Interviewer: The target is a DUF2642 domain-containing protein from Bacteroidota: MDSRITLQVDTSFLEILESCLQQEAKVHLLIDENGLVRMEGLIDGIYKDASGTYIELKEGRRVVISTIVAVNGIFRPEYGEC

The starting antibody Fv, numbered sequentially along each chain, is: VH: QVQLKESGPGLVAPSQSLSITCTVSGFSLNLYIVNWVRQPPGKGLEWLGMIYLNGNTYYNSALKSRLSISKDNSKSQVFLKMNSLHTDDTARYYCARYENWGLAYWGQGTTLTVSS VL: DIQMTQSPASLSASVGETVTITCRASGNIFGFLAWYQQKQGKSPQLLVYYADLLEDGVPSRFSGSGSGTQYSLKINSLQPEDFGSYYCQHAFSSPLTFGGGTKLEIK

The predicted pose of the binder on its target:
């Protein structure tokens, strides 16, 4: 039973974000930063460091991929509960 | 540039099957969800179903037994099949790309007439 | 399944007026609601997503609002190009049901 539009187990936000970077397509994010925050923009780059994988938006905003709940309307699988 | 274009048979007899192809360009089907929507003449929009990045499909509950959505990522094509057609299946059929919690890009639609 | 009840079904208004179209969901959709405009003979076009975010290129006289089960589309200072049909759709869960539509006609 689908309660939400969710990301399937073998497709990652990283793959979607990499495609958006390569195609210069705007991303629309729902982020969990002590509550849900909406964010949008063009990706400047995708990087990995000791704290994990993150994106930088062209405005300089940094978003850690693990905090992302949805990308372009596609929720993480754990948000597909009823 | 993101584009979607539907093509189908135009005229089909009752009890036959429908097959419509949505050809997309400017994006990858393995990264976006595609929806099917229809509109009977003079009536509103009716959601038919969608196909996920991985090929999983979801359907309108009332039509589920007659619908099948599939795709070929390498050909950039999404397919809508509907069995056991009735005259009230006469409609304009659209494919649309899902994103941003809405359908941002639509094809021009293709008209299906179901008539003896 | 979540059903969308859209009202009014039709609306007559003059250029320069402000109109409001509403949608009620049969269950909480948490702001996952889109509005579409469809002009006669054309494909629908996305106006608003996530209840209140305007799609690029949509004039600022359009605005969406609402939460929970109640949502509205407001069109300030109607222009000749705004007449046509409007639909809401929720994007919370499958099926992604549309409202019944509102035909906005020139008075």
């Amino acid at each position: 039973m689908d309660s939400r539009i969710t990301l399937q187990v073998d497709t990652s936000f990283l793959e979607i974000l990499e495609s958006c970077l390569q195609q210069e397509a705007k991303v629309h994010l729902l982020i969990d930063e002590n509550g849900l925050v909406r964010m949008e923009g063009l990706i400047d780059g995708i990087y990995k460091d000791a704290s994990g994988t993150y994106i930088e938006l062209k405005e300089g905003r940094r978003v850690v991929i693990s905090t992302i709940v949805a990308v372009n309307g596609i929720f993480r699988p754990e948000y597909g509960e009823c | 540039q993101v584009q979607l274009k539907e093509s189908g048979p135009g005229l089909v007899a009752p009890s036959q099957s429908l097959s419509i192809t949505c050809t997309v360009s400017g994006f990858s089907l393995n990264l976006y969800i595609v929806n099917w929507v229809r509109q009977p003449p003079g009536k509103g929009l009716e959601w038919l179903g969608m196909i996920y990045l991985n090929g999983n499909t979801y359907y309108n509950s009332a039509l589920k037994s007659r619908l099948s959505i599939s795709k070929d990522n390498s050909k950039s094509q999404v397919f809508l099949k509907m069995n056991s057609l009735h005259t009230d299946d006469t409609a304009r059929y659209y494919c649309a790309r899902y994103e941003n919690w809405g359908l941002a890009y639509w094809g021009q639609g293709t008209t299906l007439t179901v008539s003896s | 399944d979540i059903q969308m009840t859209q009202s009014p079904a039709s609306l007559s208004a003059s250029v320069g007026e402000t109109v409001t179209i509403t949608c009620r969901a049969s269950g909480n959709i948490f702001g996952f609601l889109a509005w579409y405009q469809q002009k006669q003979g054309k494909s629908p076009q996305l106006l608003v997503y996530y209840a209140d975010l305007l799609e690029d290129g949509v004039p600022s006289r359009f605005s969406g609002s609402g939460s929970g089960t109640q949502y509205s589309l407001k069109i300030n200072s109607l222009q000749p190009e705004d007449f046509g049909s409007y639909y809401c759709q929720h994007a919370f869960s499958s099926p992604l049901t549309f409202g019944g539509g509102t035909k906005l006609e020139i008075k």

Designer: All structures and outcomes here come from computation, not from experiment.

Interviewer: With H: and L: marking the binder's heavy and light chains, and target residues unprefixed, would you expect H:p.Tyr32Lys/L:p.Tyr49Leu to destabilise the complex?

Designer: Yes, it is likely destabilised, so the starting design stays. The mutant cannot be placed reliably. H:Tyr32 only grazes Cys20, whereas L:Tyr49 hydrogen-bonds to His28 and Glu40, which leucine's side chain cannot do.

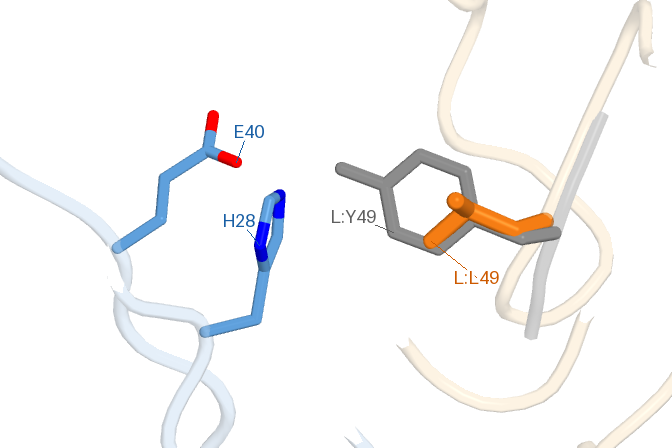
L:p.Tyr49Leu beside His28 and Glu40, with the old side chain gray, the new one orange and target residues blue. In every panel, a dashed line is a polar contact in that particular model; the text follows the consensus of the predictions, so the two can differ.

Interviewer: Is binding gained or reduced with L:p.Phe32Glu/L:p.Leu53Met?

Designer: Gained, by a large predicted margin, making this the running best. L:Glu32 keeps phenylalanine's contact with Phe75 and adds a salt bridge to Arg4, while L:Met53 loosens the packing against Arg38. Charge pairing plausibly helps, though neither mutation is isolated.

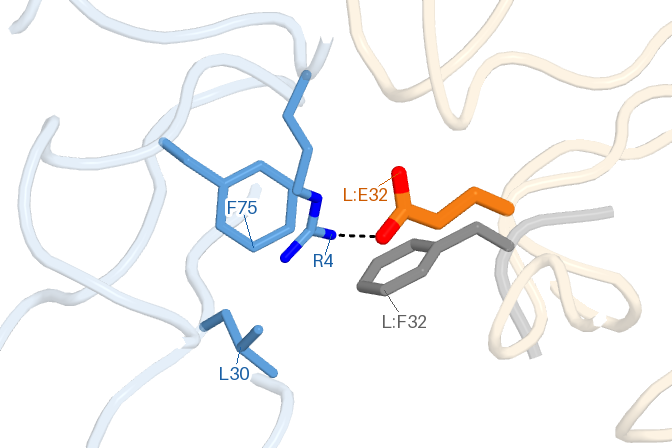
L:p.Phe32Glu with Arg4, Leu30 and Phe75.

Interviewer: Claim: H:p.Tyr58Trp/H:p.Asn100Val binds better than the running best. Agree or disagree?

Designer: Disagree; it is predicted to bind worse. H:Val100 still rests against His28 but loses asparagine's hydrogen bond to it, along with the backbone bond to Asn72. H:Trp58, like the tyrosine, only skims the target, apparently offering little compensation.

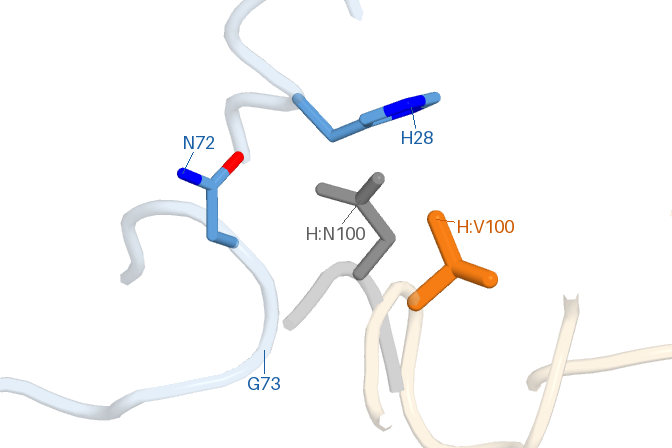
H:p.Asn100Val with His28, Asn72 and Gly73.

Interviewer: What would you expect from H:p.Trp101Thr/L:p.Glu32Val?

Designer: Expect much weaker binding. No dependable arrangement emerges, but threonine is probably too small to cover Leu30, Ala70, Gly73 and Phe75 as tryptophan does, and valine cannot keep the Arg4 salt bridge.

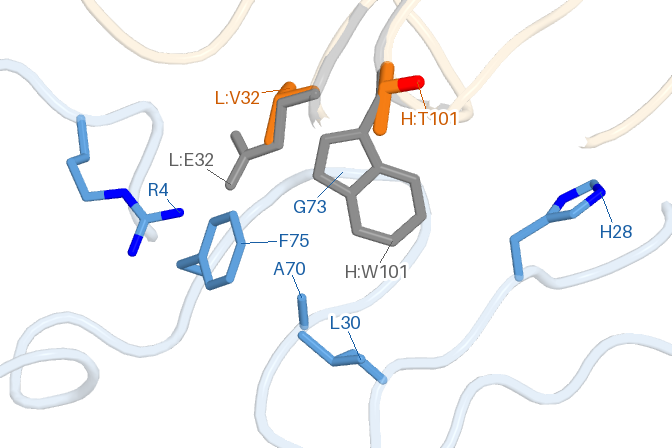
H:p.Trp101Thr/L:p.Glu32Val overlaid on the earlier pose, with Arg4, Leu30 and Phe75.

Interviewer: Is H:p.Phe27Leu/H:p.Tyr52Val/L:p.Phe92Tyr a poorer binder than the running best?

Designer: Yes, far poorer in the prediction. H:Val52 gives up tyrosine's packing against Ile5 and its hydrogen bond to the Thr6 backbone. That seems to outweigh H:Leu27 settling against Gln23 and L:Tyr92 reaching Cys82 as well as Arg4.

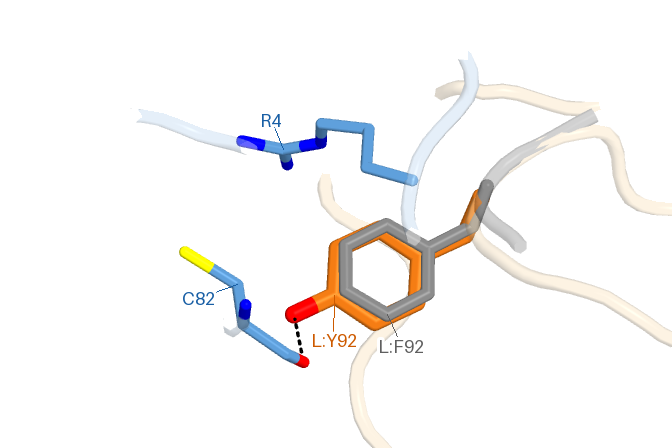
L:p.Phe92Tyr with Arg4 and Cys82.

Interviewer: Would you expect H:p.Tyr52Ser/H:p.Tyr98Ile/L:p.Tyr50Leu to destabilise the complex?

Designer: Yes, likely severely, and the new contacts are uncertain. Both heavy-chain tyrosines lie against Ile5 and bond to target backbone, while L:Tyr50 meets Arg38. The smaller replacements presumably cannot reproduce that fit.

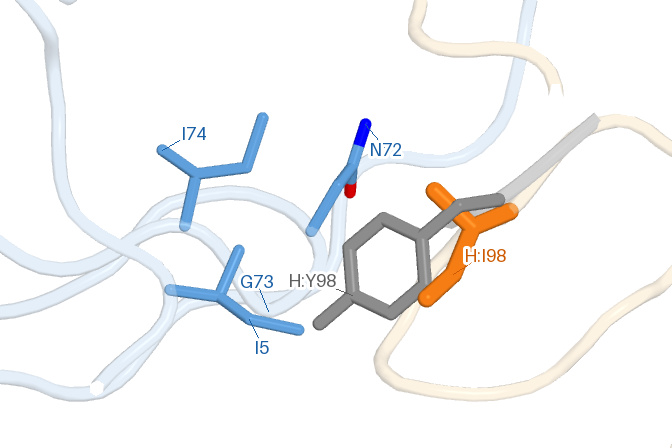
H:p.Tyr98Ile overlaid on the earlier pose, with Ile5 and Gly73.

Interviewer: Is binding gained or reduced with H:p.Gly26Ala/H:p.Tyr98Phe?

Designer: Reduced, as modelled. H:Phe98 retains the packing against Ile5 and Gly73 but lacks the hydroxyl that bonds to Gly73's backbone. H:Ala26 loses a faint Gln23 contact, and bonds to Asn72 and His28 disappear elsewhere, so the hydroxyl may be only part of the explanation.

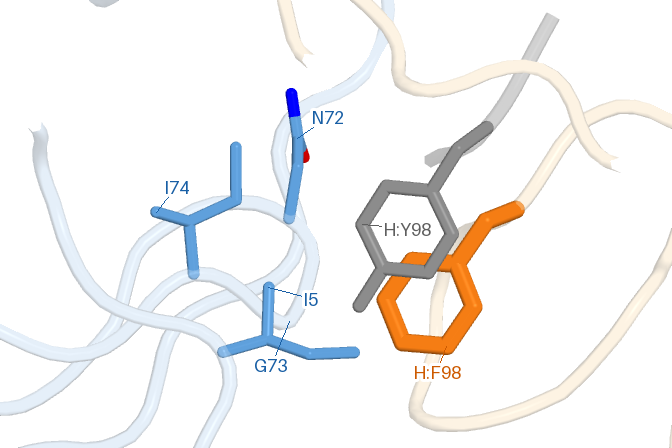
H:p.Tyr98Phe with Ile5 and Gly73.

Interviewer: Claim: H:p.Trp101Tyr/L:p.Asp52Tyr/L:p.Met53Arg beats the running best. Agree or disagree?

Designer: Disagree; predicted binding is far worse, with no trustworthy placement. The mutations shrink the ring covering Leu30 and Phe75, remove L:Asp52's salt bridge to Arg38, and introduce a positive charge near that arginine. Any of these could hurt.

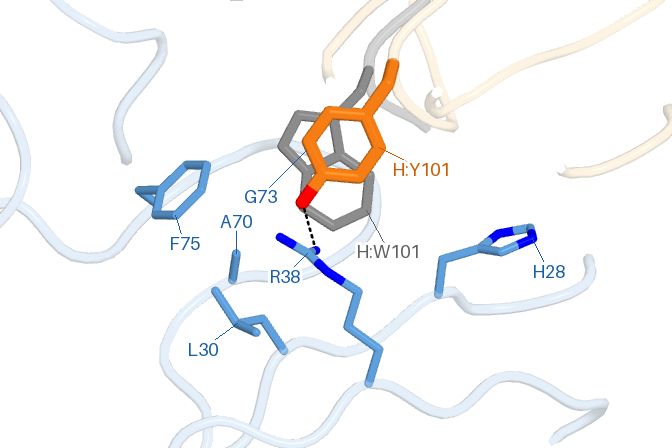
H:p.Trp101Tyr with Leu30, Ala70, Gly73 and Phe75.

Interviewer: What would you expect from H:p.Phe27Val/H:p.Leu31Gln/H:p.Ile33Asn?

Designer: Expect much weaker binding, with the geometry unresolved. Beforehand, H:Phe27 brushes Gln23, H:Leu31 lies against Glu15 and Ser19, and H:Ile33 meets Ile74. Polar asparagine may suit that last, hydrophobic contact poorly.

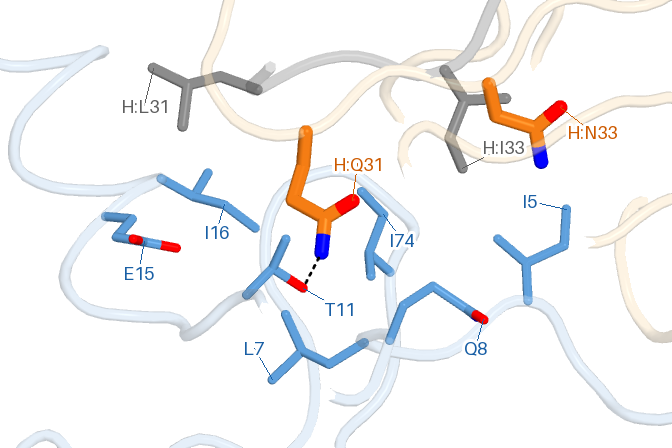
H:p.Leu31Gln/H:p.Ile33Asn with Glu15, Ile16 and Ile74.

Interviewer: Is H:p.Tyr52Gln/L:p.Ser94Val a poorer binder than the running best?

Designer: No, it is predicted to bind better, and both mutations carry forward. H:Gln52 loses Ile5 but keeps the Thr6 backbone bond and Gln8 packing. L:Val94 forms a backbone-to-backbone bond with Ser3, which serine hardly reaches. Securing this loop may offset H:Asn100 losing its bonds to His28 and Asn72.

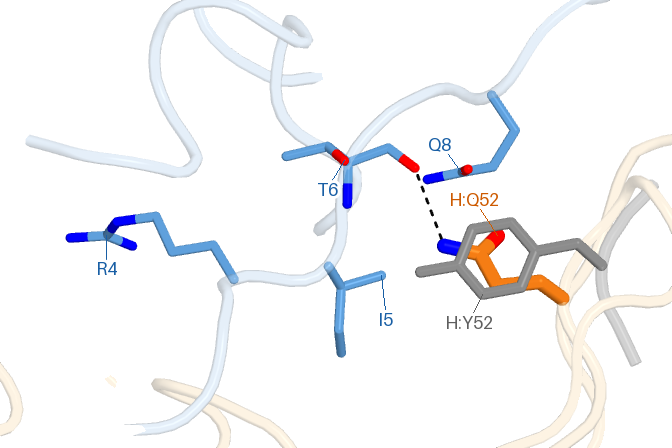
H:p.Tyr52Gln with Ile5, Thr6 and Gln8.

Interviewer: Would you expect H:p.Leu31Thr/L:p.Phe30Asp/L:p.Met53Glu to destabilise the complex?

Designer: No, it is likely stabilised, and this becomes the running best. Where leucine meets Glu15 and Ile16, H:Thr31 keeps Ile16 and hydrogen-bonds to Ser19 on the helix. L:Glu53 adds a salt bridge to methionine's Arg38 packing, though it sits near negatively charged Glu40. L:Asp30 drops a marginal Arg4 contact. Elsewhere, H:Asn54 gains a bond to Val9's backbone and H:Tyr58 one to Gln8, so several polar contacts may share the credit.

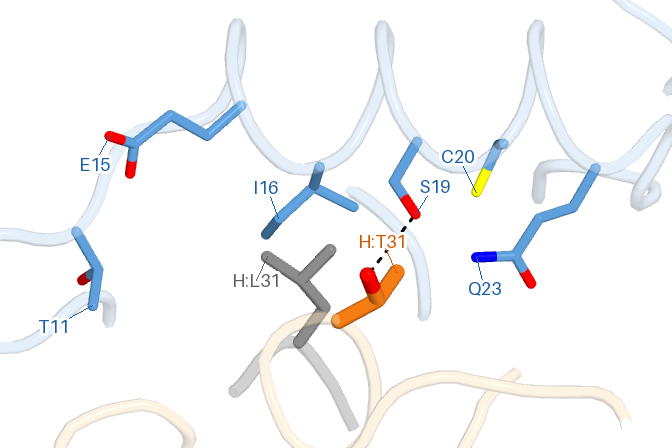
H:p.Leu31Thr with Glu15, Ile16 and Ser19.

Interviewer: Is binding gained or reduced with H:p.Tyr58Gln/H:p.Tyr98His?

Designer: Reduced, according to the prediction. H:Gln58 loses the Gln8 hydrogen bond, while H:His98 loses the Gly73 backbone bond and only brushes Ile5, Asn72 and Gly73. Both replacements are polar but apparently lack tyrosine's reach.

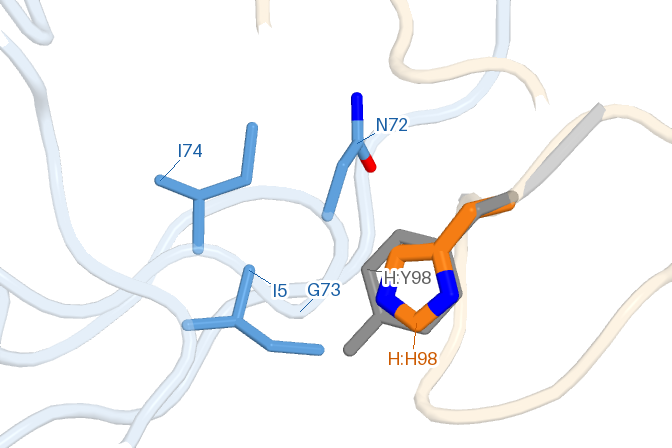
H:p.Tyr98His with Ile5, Asn72 and Gly73.

Interviewer: Claim: H:p.Thr31Leu/H:p.Gln52Tyr binds better than the running best. Agree or disagree?

Designer: Disagree; restoring these starting residues makes computed binding far worse. H:Leu31 touches Ser19 without a hydrogen bond, and H:Tyr52 regains Ile5 but now misses the Thr6 backbone. Bonds also shift elsewhere. This supports threonine and glutamine as a pair, without separating their contributions.

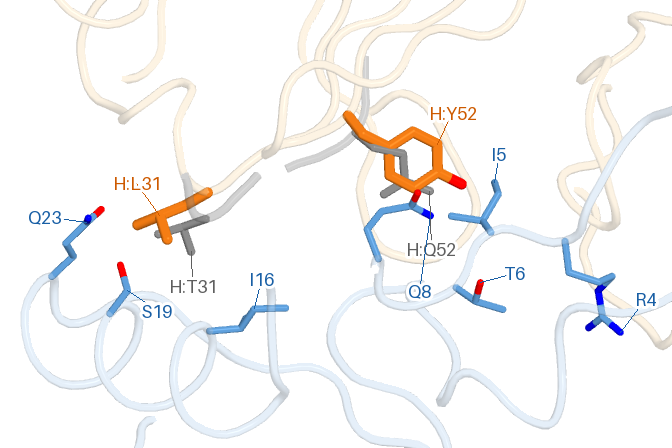
H:p.Thr31Leu/H:p.Gln52Tyr with Ile5, Thr6, Gln8 and Ser19.

Interviewer: What would you expect from L:p.Phe92Pro/L:p.Val94Ala?

Designer: Expect much weaker binding. In the running best, L:Phe92 leans on Arg4, and L:Val94 packs against and bonds to Ser3. Proline might distort the binder's loop and alanine offers less surface, but without a credible mutant structure this remains inference.

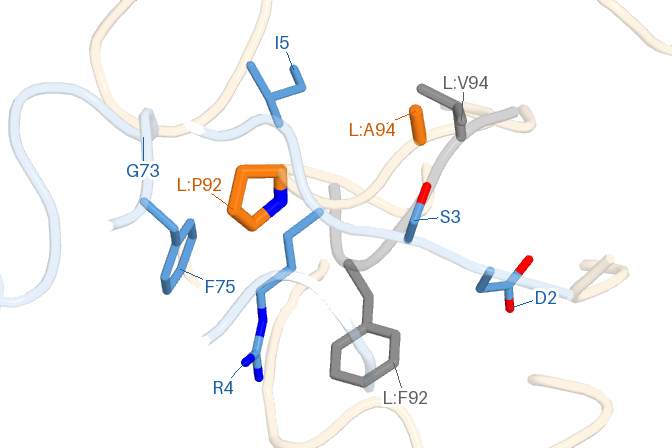
L:p.Phe92Pro/L:p.Val94Ala with Ser3, Arg4 and Ile5.

Interviewer: Is H:p.Asn56His/H:p.Trp101Asn a poorer binder than the running best?

Designer: Yes, it is predicted to be far poorer. H:His56 loses a hydrogen bond to Gln8. H:Asn101 leaves Leu30 and Ala70 and scarcely reaches Gly73 and Phe75, suggesting that a small polar group cannot replace tryptophan on this hydrophobic patch.

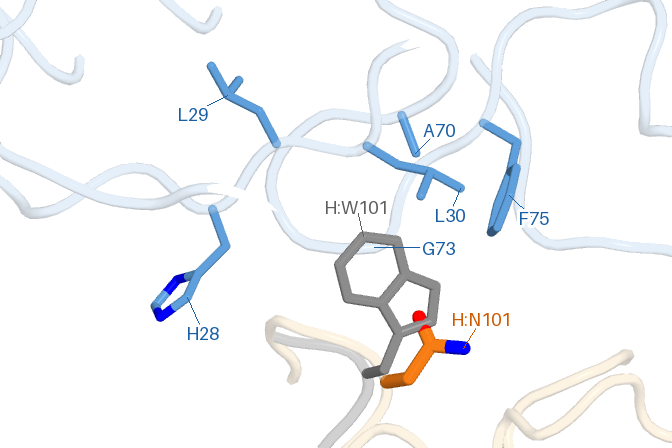
H:p.Trp101Asn with Leu30, Ala70, Gly73 and Phe75.

Interviewer: Which design is best overall?

Designer: The one carrying H:p.Leu31Thr/H:p.Tyr52Gln and L:p.Phe30Asp/L:p.Phe32Glu/L:p.Leu53Glu/L:p.Ser94Val. Its interface is confidently modelled, and it is predicted to bind far better than the start: VH: QVQLKESGPGLVAPSQSLSITCTVSGFSLNTYIVNWVRQPPGKGLEWLGMIQLNGNTYYNSALKSRLSISKDNSKSQVFLKMNSLHTDDTARYYCARYENWGLAYWGQGTTLTVSS VL: DIQMTQSPASLSASVGETVTITCRASGNIDGELAWYQQKQGKSPQLLVYYADELEDGVPSRFSGSGSGTQYSLKINSLQPEDFGSYYCQHAFSVPLTFGGGTKLEIK

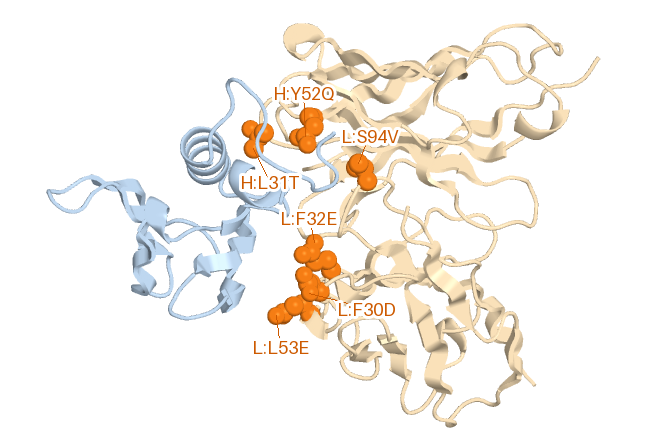
The whole final complex, target pale blue and binder pale orange, with side chains that differ from the start as orange spheres.

Interviewer: What does this target want from a binder?

Designer: The predictions favor a hydrophobic core: H:Trp101 over Leu30, Ala70, Gly73 and Phe75, H:Ile33 against Ile74, and H:Tyr98 against Ile5 with its hydroxyl bonding to Gly73. Around it they favor acids facing the target's basic residues: L:Glu32 at Arg4, and L:Asp52 and L:Glu53 at Arg38.

They also favor hydrogen-bonding side chains of suitable length, with H:Thr31 at Ser19, H:Gln52 at Thr6, and H:Asn56 and H:Tyr58 at Gln8. L:Tyr49 covers His28 and Glu40, while L:Phe92 and L:Val94 supply packing at Arg4 and Ser3.

Because the mutations come in groups, each position's role is inferred. Still, the predictions argue against shrinking H:Trp101, removing H:Tyr98's hydroxyl, shortening H:Gln52 to valine or serine, replacing L:Phe92 with proline, or placing positive charge beside Arg38.